# Mutations at the interface of a minibinder and a PARP catalytic domain-containing protein

The surface covered by the binder was a largely helical, hydrophobic patch, bordered by polar side chains and a lysine-bearing loop. It belonged to a PARP catalytic domain-containing protein from Euteleostomi, and the binder was an 88-residue miniprotein. All structures and outcomes described here were computed, and none was measured.

Target sequence: MCASERLTGFRKTCLRSDEEPKNDQVYTMYHGTTLEAAQQIISYGFMPSNSGMLGKGVYVSRDEDKAASYPLEEEDRRHQVILELRVNAGRVKKIDYQGHPLQKTWHKRGYDTAWVPPGCGMVASEREEDCVWDPNRIQVIDVVKAPKKSLIYSFFRICQGRLLIQ

Starting binder sequence: MKKKLYKVAIKVLEIVLKLEPKDEKEREKIKKIKEDIVFLFELKYVEKYEDEISDEDFDEVKDVFTKILIAVKEDDKEKLKKIKKELQ

Here is the predicted structure of the unmutated complex.
Amino acid sequence: MCASERLTGFRKTCLRSDEEPKNDQVYTMYHGTTLEAAQQIISYGFMPSNSGMLGKGVYVSRDEDKAASYPLEEEDRRHQVILELRVNAGRVKKIDYQGHPLQKTWHKRGYDTAWVPPGCGMVASEREEDCVWDPNRIQVIDVVKAPKKSLIYSFFRICQGRLLIQ
Amino acid sequence: MKKKLYKVAIKVLEIVLKLEPKDEKEREKIKKIKEDIVFLFELKYVEKYEDEISDEDFDEVKDVFTKILIAVKEDDKEKLKKIKKELQ
Repeated sequence: MCASERLTGFRKTCLRSDEEPKNDQVYTMYHGTTLEAAQQIISYGFMPSNSGMLGKGVYVSRDEDKAASYPLEEEDRRHQVILELRVNAGRVKKIDYQGHPLQKTWHKRGYDTAWVPPGCGMVASEREEDCVWDPNRIQVIDVVKAPKKSLIYSFFRICQGRLLIQ
Repeated sequence: MKKKLYKVAIKVLEIVLKLEPKDEKEREKIKKIKEDIVFLFELKYVEKYEDEISDEDFDEVKDVFTKILIAVKEDDKEKLKKIKKELQ
């Protein structure tokens, strides 16, 4: 059960660290980033990373605590924003060793999401990794952390068509 | 400090009030640009002063920027003008 279920009062489908995502299933996931990047994501959608263990795509976290470790630079975390996402996994590929033939080419073989299981020897931290090719499979559904009294909360609600009373 | 930050809001209002779509096709694009301008000016010129102003005054400034965002989203020029007048 992900942490967001208690805050919203609605059931969400979350992934455990070692759980293989089901094809075509929709999951609640998270993304840790900066205020400026969060504004861009809310306004224009995600921009795929051109680099990463699984190659090009949008890297997403299965829980809020993992998302809180991003951005990786401490000074960038001073103005951290954690976004809650609804992710349509599509066709899922497991990449479970370094140098896997599809490690950075899984999309060319028809997969929409690739993941690295925890403890498979690819990541020093033994953490899982998840990468979604198409930003259109990802919907931002909430801002679950941001700097105190940040305008980003209002910005998100206004952009989603939730107008605030003046 | 609050008076200084209200001048940032007035500047934003001047900028967004001057931005006019050429036609209906451009309306949503220009509205989105206005929203970005409001947010980015607040981020660049207001957020960094959180530690130099009381929580109460900071909330009041944030409330002004929220009202501006709402007026921009609603495409309500008269509300934008009214907010500008109230700040002067």

Target residues L35, L151, I152, F155 and I158 formed the patch. The binder met it with F39, E42 and L43 from helix 2, and F65, L69, I70 and K73 from helix 3. At the margins, binder K32 and D36 made hydrogen bonds and D55 a salt bridge. Each mutant was made from the running best, initially the starting design, and compared with it.

## D55Y

D55, in binder helix 3, formed a salt bridge with target K148. Replacing it with tyrosine reduced predicted binding. The mutant could not be placed reliably on the target, but a plausible cause was the loss of negative charge beside the lysine.

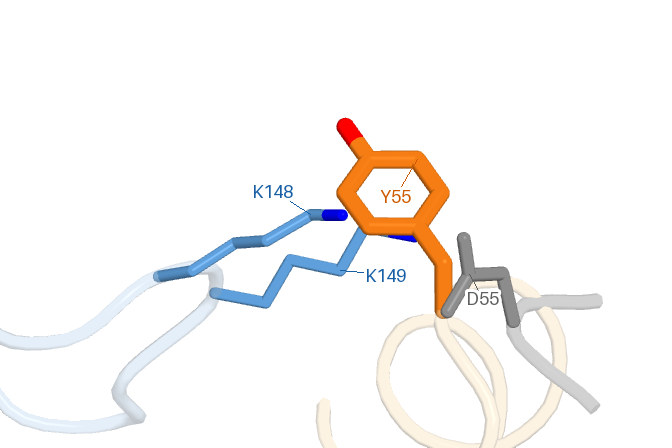
D55Y overlaid on the earlier pose near target K148 and K149, with the old side chain gray, the new one orange and target residues blue. Throughout, dashed lines are the polar contacts of just the one model drawn; a bond that most other predictions lack is treated as absent in the text.

## L40W + I70M

Binder L40, in helix 2, had no consistent target contact, while I70, in helix 3, rested against target I158. With both replaced, the modelled interaction became much weaker, and no dependable binding geometry emerged. Either the bulky tryptophan or the flexible methionine might have disturbed packing.

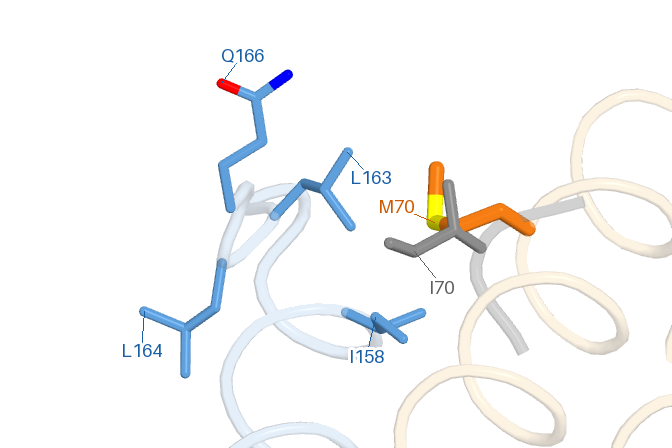
I70M with target I158, L163, L164 and Q166.

## D36L + I70L

This mutant changed binder D36, a helix 2 residue hydrogen-bonded to target Q39, S43 and Y44, along with I70, the neighbour of target I158. It came out behind in the prediction, with its position uncertain. A leucine side chain cannot make the aspartate's hydrogen bonds, which may explain the loss, although I70L could also have contributed.

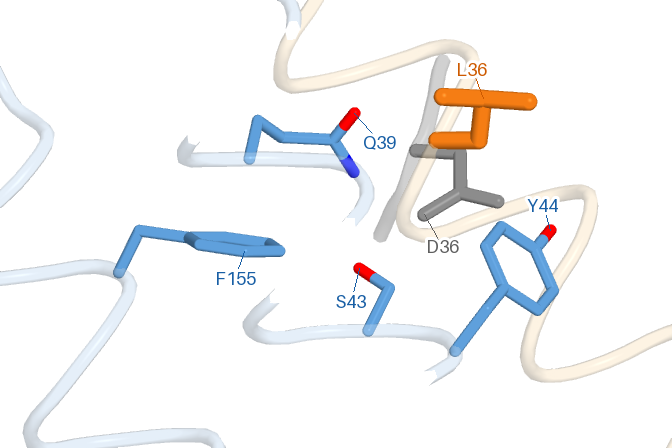
D36L with target Q39, S43, Y44 and F155.

## F39W + K73V

Binder F39 lay among target L35, Q39, L151, I152 and F155, and binder K73 leaned against target I158. The pair of mutations was expected to reduce affinity. The new contacts were unresolved: tryptophan may have been too large for the central site, or valine too short to reach I158.

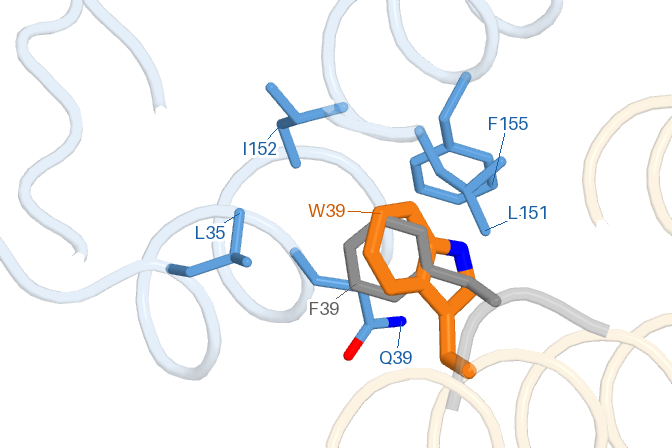
F39W among target L35, Q39, L151, I152 and F155.

## E42A

Although charged, E42 in binder helix 2 made a packing contact with target L151. On truncation to alanine, the modelled interface deteriorated sharply and lost its well-defined arrangement. The glutamate's methylene groups may have helped cover the leucine, though that contact hardly explained so large an effect.

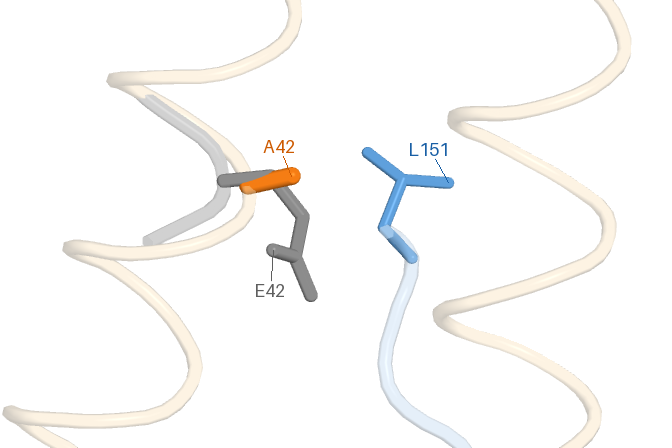
E42A overlaid on the earlier pose beside target L151.

## E35A + L69M

Binder E35, in helix 2, only grazed target F155 and C159, whereas L69, in helix 3, sat against target L151, F155 and I158. Mutating the two greatly improved predicted binding, and this mutant became the running best.

A35 now nestled against target F155 and I158, and M69 kept the leucine's partners. The binder also shifted: its K31 reached target I158, its D36 met F155, and its D51 formed a salt bridge with R78. In exchange, binder K32 lost its hydrogen bond to the target S43 backbone and its contact with Y44, and binder D36 lost its hydrogen bond to Y44. Removing a carboxylate beside hydrophobic residues may have allowed a closer approach, with methionine adapting to the new fit, but neither mutation was tested alone.

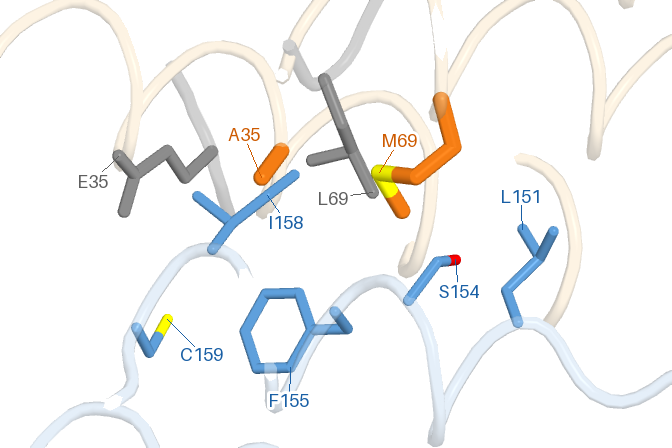
E35A + L69M with target L151, S154, F155, I158 and C159.

## E47W

E47, in the binder loop between helices 2 and 3, made only glancing contact with target H79. With tryptophan there, the modelled interaction grew much stronger, and the mutation was carried forward alongside E35A + L69M. W47 lay against target L35, H79 and P147. Its broad ring probably extended the buried surface over residues that glutamate had covered poorly.

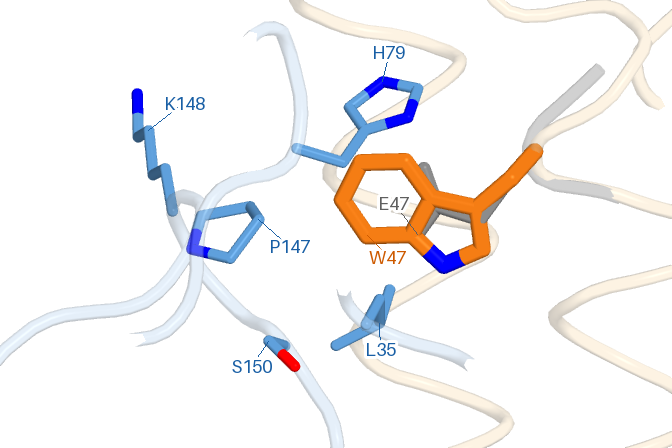
E47W with target L35, H79, P147, K148 and S150.

## K32L

In the running best, K32 of binder helix 2 touched target C159. Predicted binding was essentially unchanged by leucine, which was not retained. L32 contacted target I158 and R162 as well as C159, suggesting that extra contact at this edge was worth little.

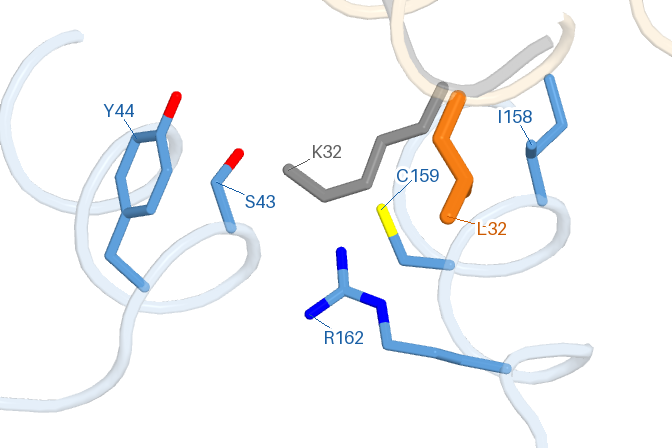
K32L with target S43, Y44, I158, C159 and R162.

## E50L

The binder loop residue E50 made a salt bridge with target R78 and a hydrogen bond to H79. The leucine mutant fell far behind in the prediction. L50 found no lasting partner on the target, so the polar interactions had apparently been given up without any packing in return.

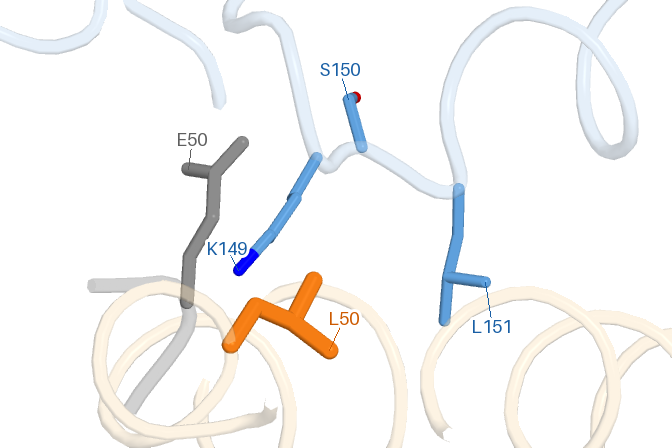
E50L near target K149, S150 and L151, with the old binder overlaid on the new pose.

## F39L + L43D

These helix 2 mutations altered binder F39, at the centre of the patch, and L43, which rested on target L35 and E36. Together they were expected to reduce affinity greatly, and the model gave no trustworthy placement. Leucine may have underfilled the aromatic site, while aspartate would have brought negative charge near target E36; this mutant could not separate the effects.

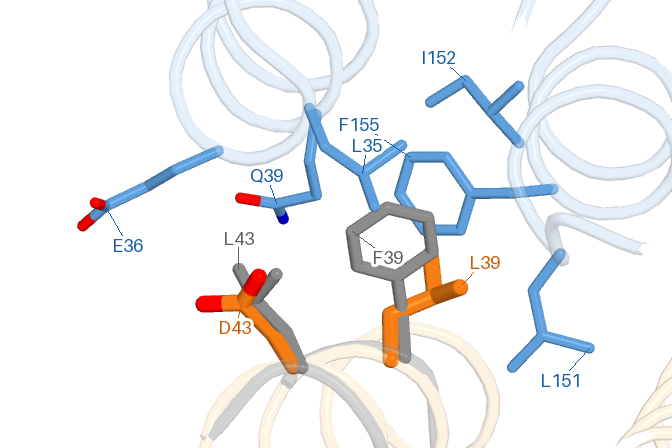
F39L + L43D overlaid on the earlier pose with target L35, E36, Q39, L151, I152 and F155.

## K31Y + T66L

Binder K31, in helix 2, lay against target I158, and T66, in helix 3, brushed target K149 and L151. The modelled interface deteriorated markedly when both were changed. L66 reached target S154, but Y31 merely skimmed R162. Elsewhere, binder D59 lost its contact with target K149, and binder K62 its hydrogen bond to the K148 backbone. These losses probably outweighed the new contact, though either mutation could have been responsible.

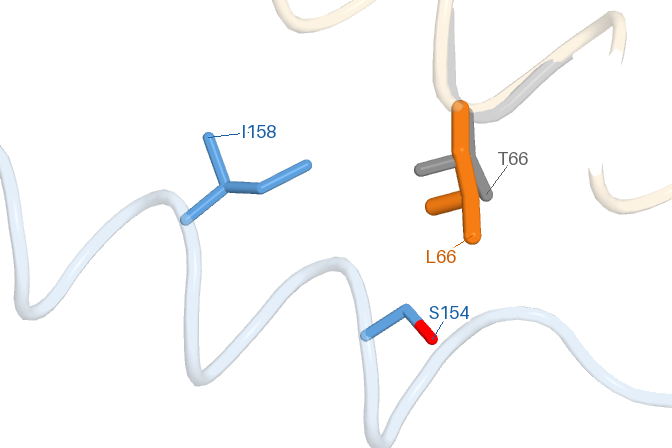
T66L near target S154 and I158, with the old binder overlaid on the new pose.

## A35V

The methyl group of binder A35 sat against target F155 and I158. Enlarging the residue to valine made the modelled interaction far weaker and left the binding mode uncertain. There may have been room only for a small side chain, and valine is also less favourable in a helix.

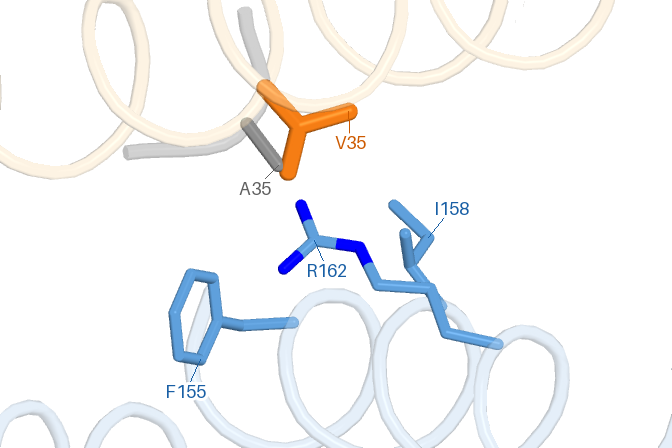
A35V with target F155, I158 and R162.

## D63M

D63, in binder helix 3, lay alongside target K149 and formed a salt bridge with it. Methionine reduced predicted binding severely. Its contacts could not be assigned, but the result suggested that a neutral chain was no substitute for the charge pair.

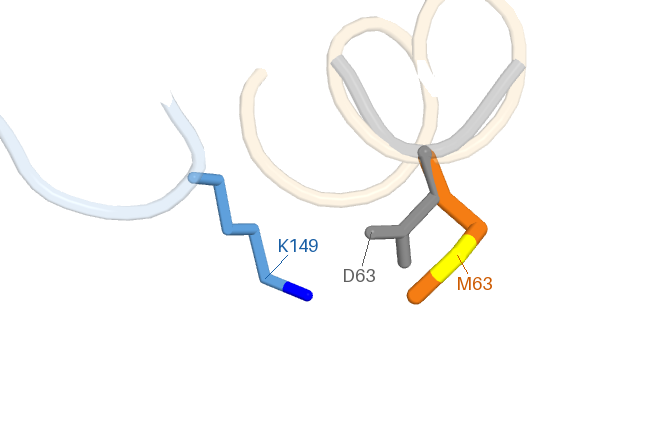
D63M overlaid on the earlier pose beside target K149.

## E42S + W47D

Binder E42 touched target L151, and binder W47 covered target L35, H79 and P147. The mutant with serine and aspartate in their places came out far behind in the prediction, without a settled orientation. Both shorter side chains probably gave up packing, consistent with the earlier single mutants at these positions, although their shares were unknown.

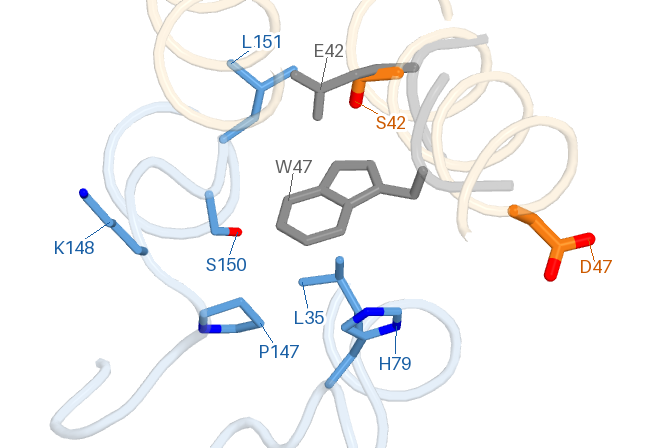
E42S + W47D overlaid on the earlier pose with target L35, H79, P147, K148, S150 and L151.

## F39L

Here binder F39, surrounded by target L35, Q39, L151, I152 and F155, was changed to leucine alone. The modelled interaction weakened greatly, and no reliable complex was obtained. F39L was therefore damaging even without L43D. Hydrophobicity alone seemed insufficient at a site that probably required the size and flat shape of the phenyl ring.

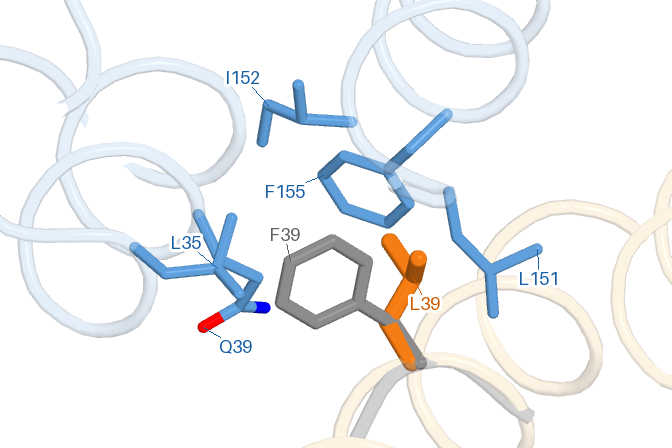
F39L overlaid on the earlier pose among target L35, Q39, L151, I152 and F155.

## D59F

D59, in binder helix 3, formed a salt bridge with target K148 and touched K149. Phenylalanine was expected to reduce affinity substantially. Its position remained undetermined, but a nonpolar ring presumably suited the two lysines much less than a carboxylate had.

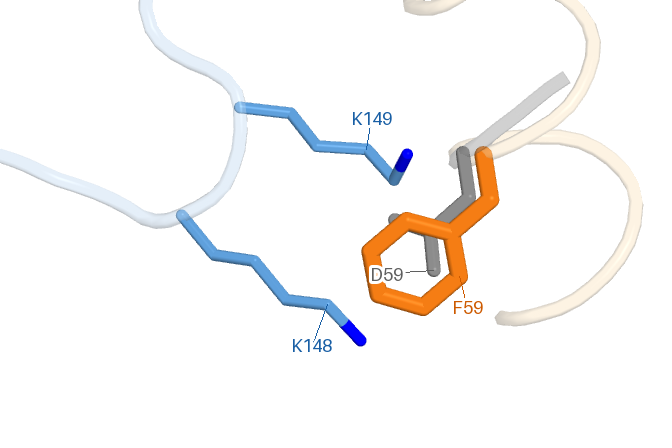
D59F overlaid on the earlier pose near target K148 and K149.

## The final design and the preferences of the target

The best design overall carried E35A + E47W + L69M. It came out far ahead of the starting design in the prediction, with a confidently modelled interface.

Final binder sequence: MKKKLYKVAIKVLEIVLKLEPKDEKEREKIKKIKADIVFLFELKYVWKYEDEISDEDFDEVKDVFTKIMIAVKEDDKEKLKKIKKELQ

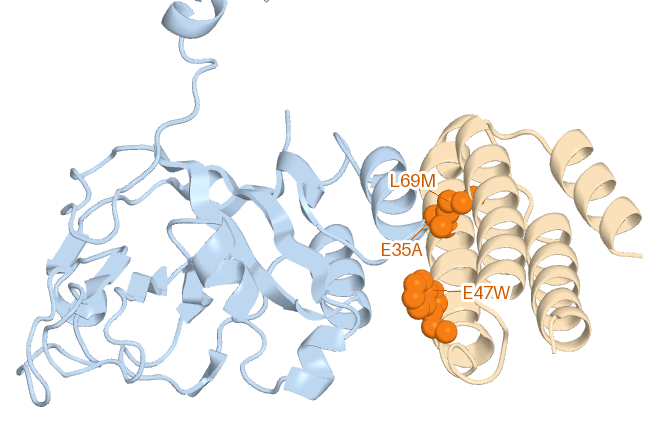
The final complex, with the target pale blue, the binder pale orange and the side chains of E35A + E47W + L69M as orange spheres.

The predictions favoured a closely fitted hydrophobic centre: phenylalanine at binder position 39, a small alanine at 35 against target F155 and I158, and tryptophan at 47 over target L35, H79 and P147. Glutamate was preferred to alanine at binder position 42, beside target L151. Binder L43, F65 and M69 added nonpolar packing, although their individual contributions were not isolated.

Around this centre, the predictions favoured acidic residues at binder positions 50, 59 and 63, facing target R78, K148 and K149 respectively, and less certainly a hydrogen-bonding residue at 36, facing target Q39 and S43. They argued against replacing those acids with hydrophobic side chains, shrinking the aromatic residues or crowding binder position 35.